Designing a minibinder against SsrA-binding protein

The target is SsrA-binding protein from Chloroflexota, a partner of the RNA that rescues stalled bacterial ribosomes.

Target sequence: MESKILASNKSAKRDFEILKYFEAGLSLLGPEVKSIRQGNISIRESYARIVNNEVFLFNCHIAITGKHQFNDIESKRSKKLLLNKKEITFLKKETQSKNLTLVPIKIYSKKHILKIEIGLARGKKKYEKRKVIIERERARESMRALKNNK

Starting binder, 93 residues: DDDDDGDAQTRFFRHGLKNALKMAEKMAKAIKADKAKKGMAKWFLIYLAAVTQLAEEHPKVATPDERKAIEKLKKLASSKDMQRKIQANLAQQ

Computed backbone of the complex, before any changes:
């Protein structure tokens, strides 16, 4: 049950309501695997899309250093995600018919195998974000008022 | 205006579309100049499909200039000369 988180997209849950989570493998080159295990990966601005019945992770940057430096195209190339056929069919249907988004959540090591968690997600409405901001301001004002009455 | 789900998705995809389009343009240039590395035409077609999908599904994500650039790449990709170069690159192992 051990897993080690190597990269996360902490803002994903702020902007999206995650309806369902999926674990996928990644089709990676040896130098990429080594760099990811060292924490040299960012998924902050990455996204997943279905193209030709396959799932790809786009805009994922893996910094390769030392003997195996990659050029600009190689370091930023999209990564094929490994899911079974039933999962891909389901995700294609849900993203096309329900206007849902595939959001990368985290990359982790599970028994020495690199995995990515992606979320099938709906964008949060502007009202929901404003409500959270208003509640935070009310809490601050209440706390300030209590202090001043002392 | 699109206050419900569109705003979050627009923010989410904005940088990703820009970066993927830049990658597609770089690959197209290399293929056209016969400087493409093995496998590059496959990735070019994947990137072109992805940016096309994003622009169609999320009209606010792509700027007018980016939409024009996508259409230009689609037209280039379908030309006889570019198709020959794409197929030659795909035939490499």
């Amino acid at each position: 049950m051990e897993s080690k988180i190597l990269a996360s997209n902490k803002s994903a849950k702020r902007d999206f309501e995650i309806l369902k989570y999926f674990e996928a493998g990644l089709s990676l080159l040896g130098p990429e695997v080594k760099s990811i295990r060292q924490g040299n990966i960012s998924i902050r601005e990455s996204y997943a899309r279905i193209v030709n019945n396959e799932v790809f992770l786009f805009n994922c940057h893996i910094a390769i250093t030392g003997k195996h430096q990659f050029n600009d195209i190689e370091s930023k190339r999209s990564k094929k995600l490994l899911l079974n056929k039933k999962e891909i069919t389901f995700l294609k249907k849900e993203t096309q018919s329900k206007n849902l988004t595939l959001v990368p959540i985290k990359i982790y090591s599970k028994k020495h195998i690199l995995k990515i968690e992606i979320g099938l997600a709906r964008g949060k409405k502007k009202y929901e974000k404003r409500k959270v901001i208003i509640e935070r301001e009310r809490a601050r004002e209440s706390m300030r008022a209590l202090k001043n009455n002392k | 205006d699109d206050d419900d789900d569109g705003d979050a998705q627009t923010r989410f995809f904005r940088h990703g579309l820009k970066n993927a389009l830049k990658m597609a343009e770089k690959m197209a240039k290399a293929i056209k100049a016969d400087k493409a590395k093995k496998g590059m035409a496959k990735w070019f077609l994947i990137y072109l499909a992805a940016v096309t999908q994003l622009a169609e599904e999320h009209p606010k994500v792509a700027t007018p200039d980016e939409r024009k650039a996508i259409e230009k790449l689609k037209k280039l990709a379908s030309s006889k000369d570019m198709q020959r170069k794409i197929q030659a690159n795909l035939a490499q192992q």

The site centers on target strands bearing F16, Y47, R49, F58 and T101, bordered by loops and the helical stretch around D72. The binder meets it mainly with two helices. All structures and binding effects here come from computer prediction, not from experiment.

1. In helix 1, binder H15 rests against target E45. What does H15F do?

Prediction: Computed binding is essentially unchanged, and H15 stays. The phenylalanine finds no lasting partner, suggesting that the original contact contributes little.

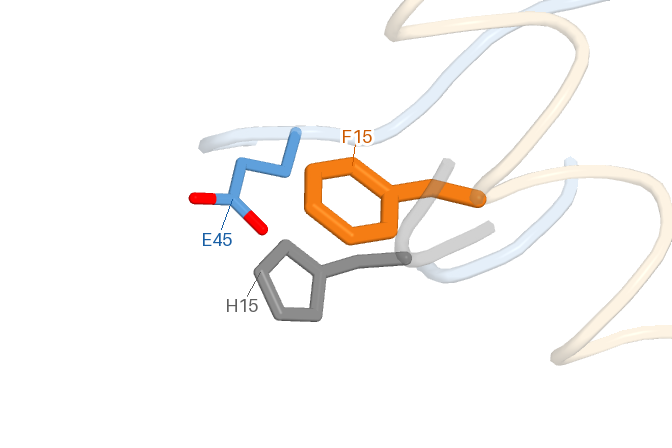
H15F beside target E45, with the old side chain gray, the new one orange and target residues blue. Throughout, dashed lines are the polar contacts of just the one model drawn; the text follows the consensus of the predictions, so the two can differ.

2. In helix 2, binder Y47 packs against target F58 and S78 and hydrogen-bonds to the K76 and S78 backbone, while binder E57 forms a salt bridge with target R49. How does Y47F+E57L fare?

Prediction: It scores far below the starting design and is dropped. No reliable binding arrangement emerges. Both replacements remove polar groups that engaged the target, but their effects cannot be separated.

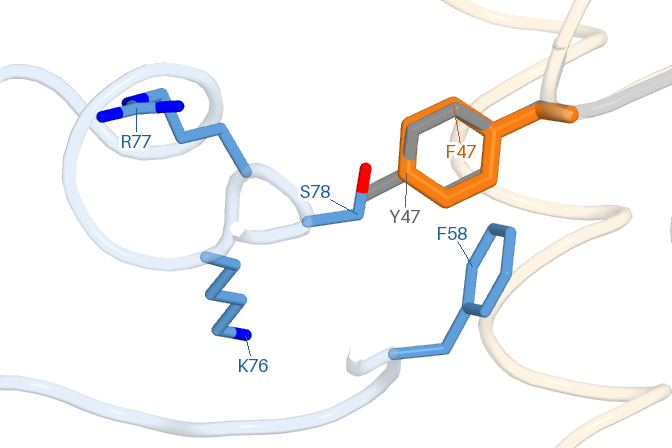
Y47F, overlaid on the earlier pose, near target F58, K76, R77 and S78.

3. Binder F13, in helix 1, lies against target Y47 and T101. What follows from F13R?

Prediction: Computed binding goes up sharply, making this the best design so far. R13 hydrogen-bonds to target N99 and T101, and binder Q9 gains contact with target G123, although a few contacts elsewhere disappear. This polar edge probably suits a flexible, polar side chain better than an aromatic ring.

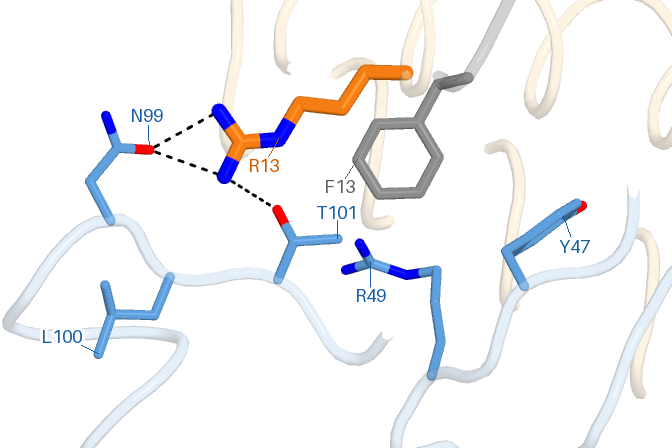
F13R among target Y47, R49, N99 and T101.

4. Binder K26, in helix 1, forms a salt bridge with target D72 and leans on I73. What is the effect of K26M?

Prediction: The variant is expected to be a much weaker binder and is discarded. Methionine still touches I73 but cannot pair with D72, so the charge appears to be what matters.

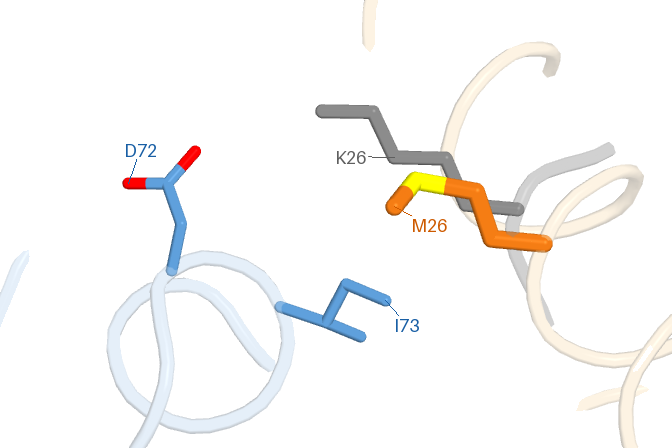
K26M beside target D72 and I73.

5. Binder K26 contacts target D72 and I73, and binder A50, in helix 2, sits against target F58. What about K26Y+A50R?

Prediction: The pair is computed to be highly unfavorable and is not kept. The binder has no dependable placement. Losing the salt bridge could be enough, given step 4, though arginine near target R49 might add repulsion.

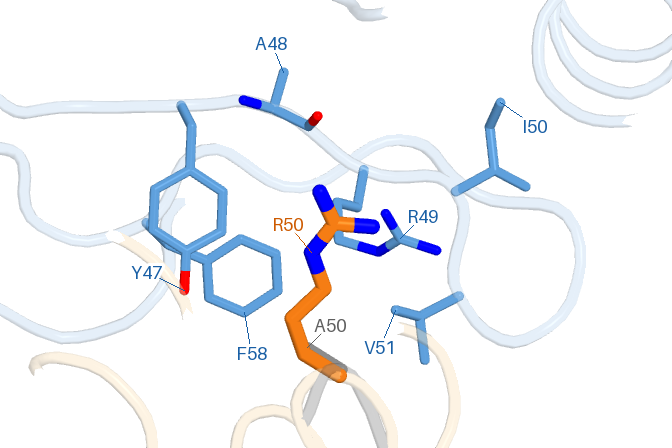
A50R, overlaid on the earlier pose, near target Y47, R49 and F58.

6. Binder G16, in helix 1, hydrogen-bonds through its backbone to target Y47. How does the complex respond to G16Y?

Prediction: The replacement is predicted to destabilize it severely, so glycine remains. The tyrosine reaches target Y47, R49 and F58, but the binder shifts and its F12 loses target T101 and V103. The rigid ring probably cannot fit without displacing the helix.

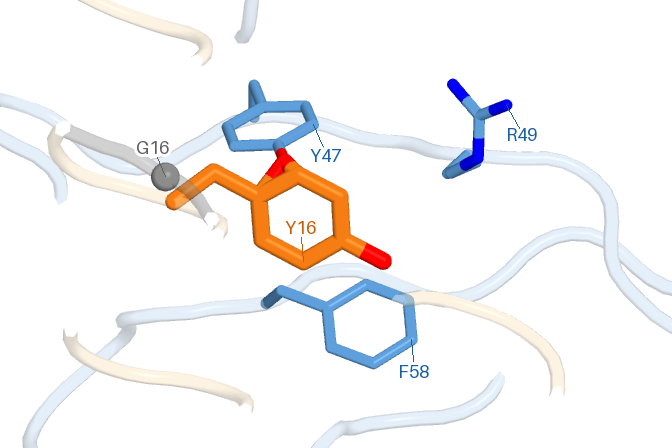
G16Y with target Y47, R49 and F58.

7. Binder Q9, in helix 1, touches target F16 and G123 and hydrogen-bonds to T101 and the N99 and G123 backbone. What does Q9E change?

Prediction: Computed binding goes down, and Q9 is retained. Glutamate keeps most contacts but loses the N99 backbone bond, plausibly because its side chain cannot donate a hydrogen bond as glutamine's amide can.

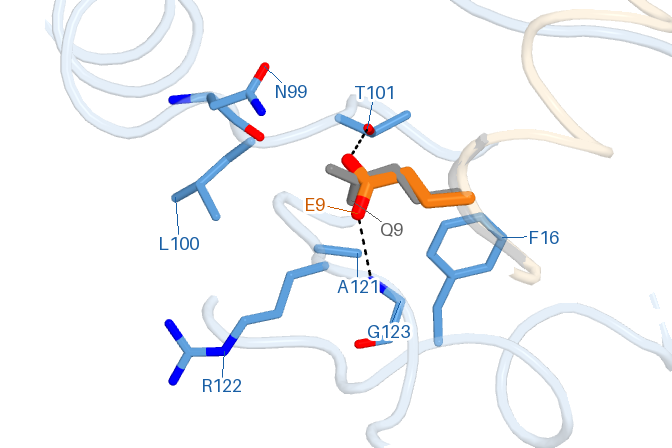
Q9E among target F16, N99, T101 and G123.

8. Binder W43, in helix 2, lies against target I73, E74 and R77. How does W43D compare?

Prediction: It scores above the best design so far and takes its place. Aspartate packs against target R77 and S78 and hydrogen-bonds to both the side chain and backbone of S78. A small acceptor seems to match this polar, basic loop better than tryptophan does.

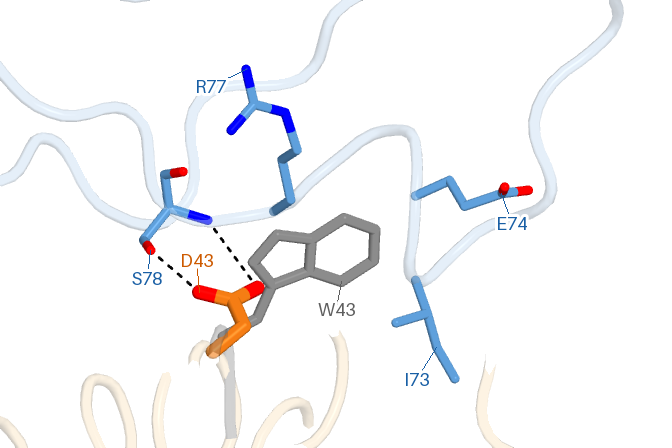
W43D near target I73, E74, R77 and S78.

9. Binder Y47 now packs against target F58 and S78 and hydrogen-bonds to the N59 and K76 backbone. What happens with Y47N?

Prediction: Computed binding holds steady, and tyrosine stays. Asparagine keeps only the F58 contact, while binder N19 gains a hydrogen bond to target N59. The tyrosine's bonds look dispensable in this design.

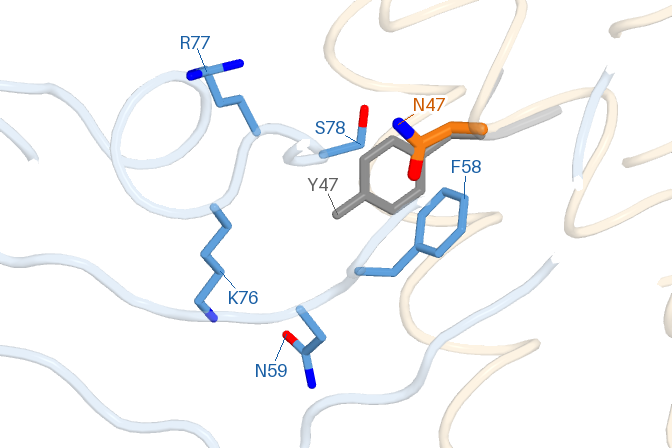
Y47N near target F58, N59, K76 and S78.

10. In helix 2, binder A49 grazes target V51 and binder A50 meets target F58. What comes of A49G+A50F?

Prediction: The pair scores level with the best design so far and is set aside. G49 makes no stable contact, while F50 packs against target Y47, R49 and F58. Hydrogen bonds rearrange, with binder Q53 losing its bond to the target I50 backbone, so gains and losses may cancel.

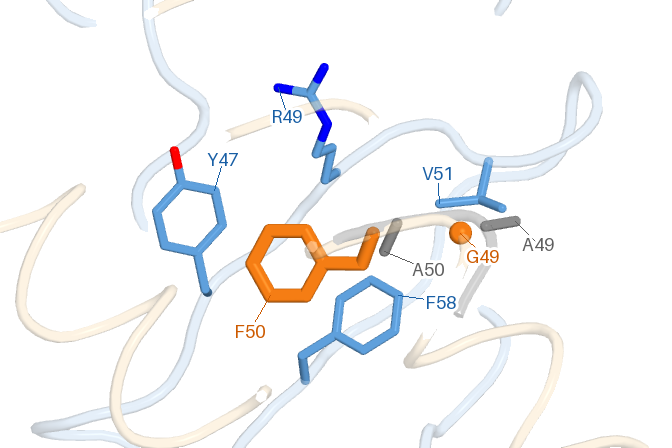
A49G+A50F with target Y47, R49, V51 and F58.

11. Binder Y47 still contacts target F58, N59, K76 and S78. What does Y47Q do?

Prediction: There is no clear change in computed binding, and the replacement is not adopted. Glutamine only brushes target F58, K76 and S78, again suggesting that the ring is not essential.

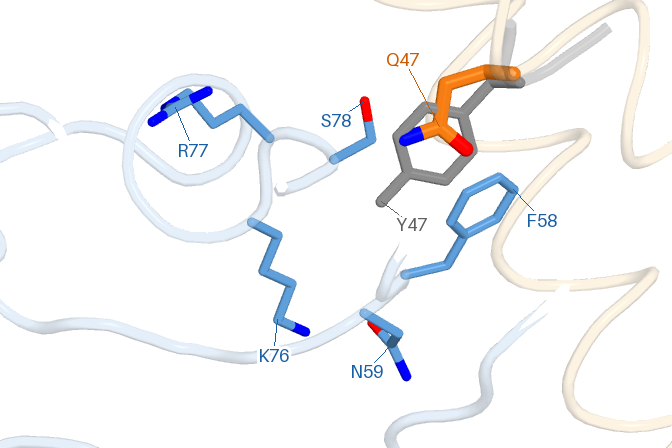
Y47Q near target F58, N59, K76 and S78.

12. In helix 1, binder F12 nestles among target F16, Y47, T101 and V103, and the binder G16 backbone bonds to target Y47. How does F12Y+G16Q fare?

Prediction: The pair is predicted to stabilize the complex, and both replacements are carried forward. Y12 keeps the ring's packing and adds a hydrogen bond to the target L102 backbone. Q16 keeps the backbone bond, packs against target Y47 and R49, and hydrogen-bonds to R49. Glutamine may bend into space that tyrosine could not use in step 6, but neither replacement can be credited alone.

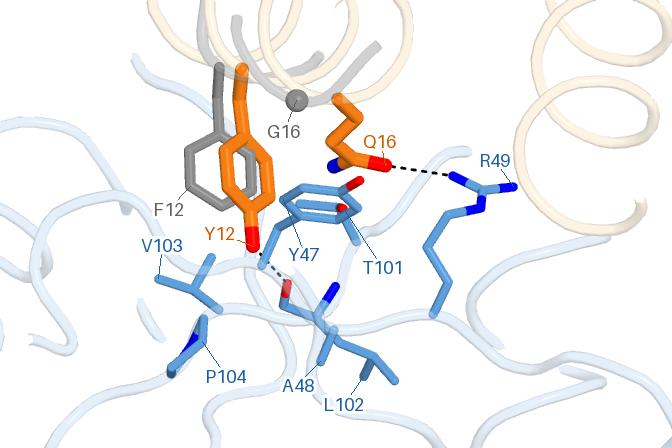
F12Y+G16Q among target Y47, R49, T101, L102 and V103.

13. Binder L54, in helix 2, rests on target R49. What is the result of L54Q?

Prediction: The variant is expected to bind about as well, so leucine stays. Glutamine trades packing for a hydrogen bond to R49, apparently an even exchange.

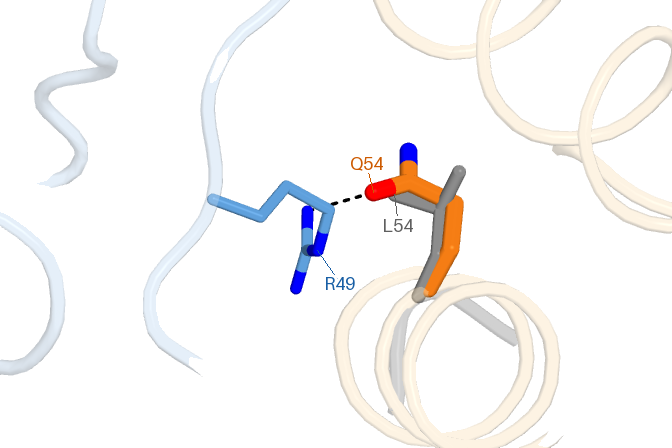
L54Q beside target R49.

14. Binder Y47 has the same partners as before, target F58, N59, K76 and S78. What does Y47Q do with Y12 and Q16 in place?

Prediction: The replacement is again computed to be neutral and is left out. Glutamine packs against target F58, and small contact changes along helix 1 have no evident net effect.

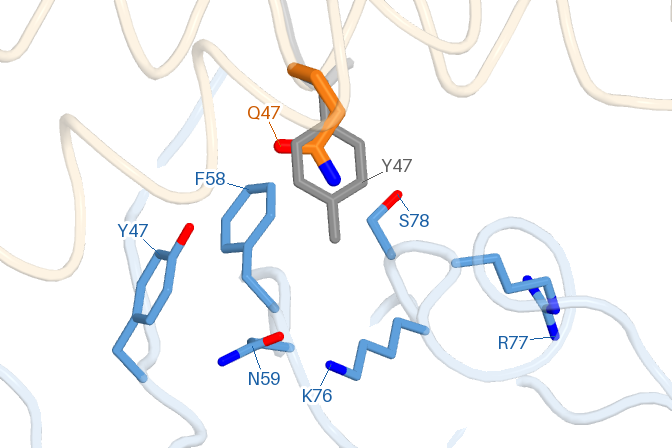
Y47Q with target Y47, F58, N59, K76 and S78.

15. Binder R13 now hydrogen-bonds only to target N99. What follows from the charge reversal R13E?

Prediction: Computed binding hardly moves, and arginine is kept. Glutamate makes only glancing contact with N99. The gain in step 3 may therefore owe more to exchanging phenylalanine for a polar residue than to positive charge.

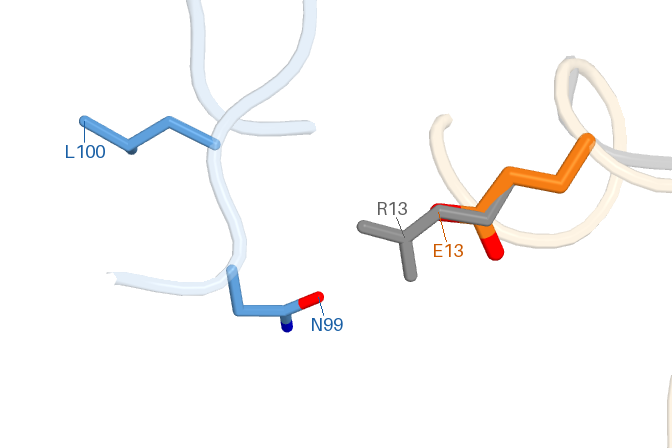
R13E near target N99 and L100.

16. Binder Y47 packs against target F58 and S78 and bonds to the N59 and K76 backbone. How does Y47L compare?

Prediction: It scores about the same, leaving tyrosine in place. Leucine keeps the F58 contact without the hydrogen bonds. This tolerance hints that E57L mattered in step 2, although that was an earlier design and E57L was never tried alone.

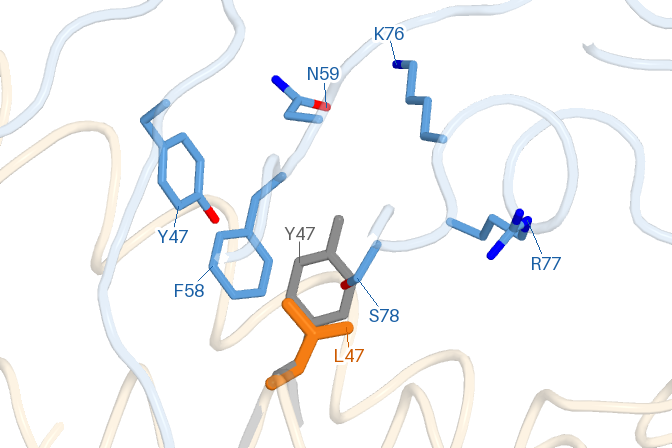
Y47L near target F58, N59, K76 and S78.

17. Binder D7, in the loop before helix 1, skims target K124, and binder A8, in that helix, touches target D15. What does D7N+A8G do?

Prediction: Computed binding is much the same, and the pair is not retained. N7 lightly touches target G123 through K126, and G8 forms a backbone-to-backbone hydrogen bond with K124. The new bond may simply offset the lost D15 contact.

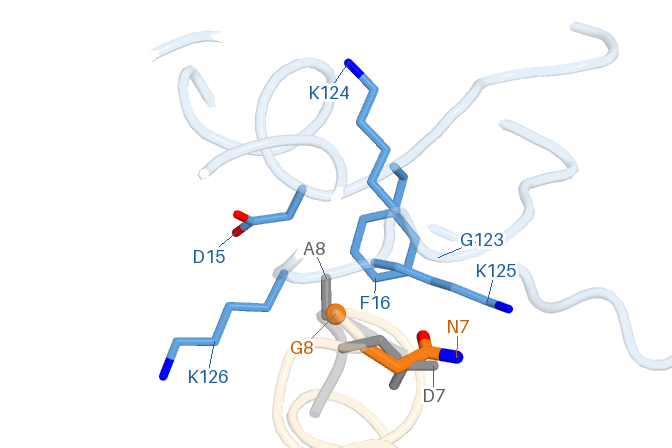
D7N+A8G near target D15 and G123 through K126.

The best design overall comes from step 12 and carries F12Y+F13R+G16Q+W43D. It is expected to be a much stronger binder than the starting design, and its interface is modelled with confidence.

Final binder: DDDDDGDAQTRYRRHQLKNALKMAEKMAKAIKADKAKKGMAKDFLIYLAAVTQLAEEHPKVATPDERKAIEKLKKLASSKDMQRKIQANLAQQ

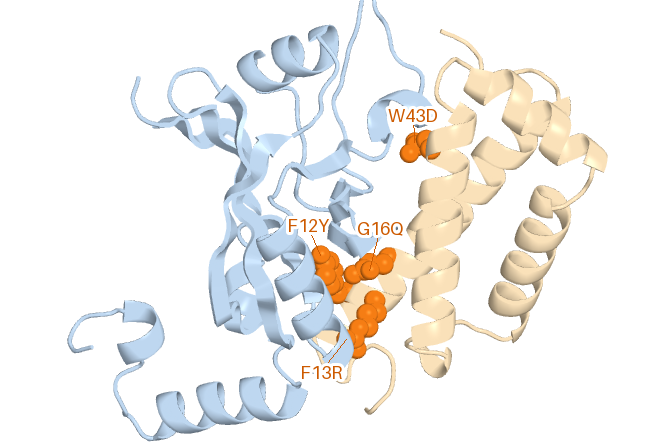
The final complex, with the target pale blue, the binder pale orange and side chains that differ from the start as orange spheres.

On binder helix 1, the predictions favor a neutral amide at position 9 for the target backbone near T101, a polar side chain at 13, and lysine at 26 to pair with target D72. Tyrosine at 12 and glutamine at 16 are favored together, combining packing around target Y47 with hydrogen bonds to L102 and R49. On helix 2, they favor aspartate at 43 facing target S78. Binder I46 and A50 cover target F58, and E57 pairs with target R49, though none was tested alone. Binder positions 15, 47 and 54 appear more forgiving.

The predictions argue against removing the charge at binder position 26, putting an acid at 9, placing large aromatic rings at 13, 16 or 43, and combining Y47F with E57L.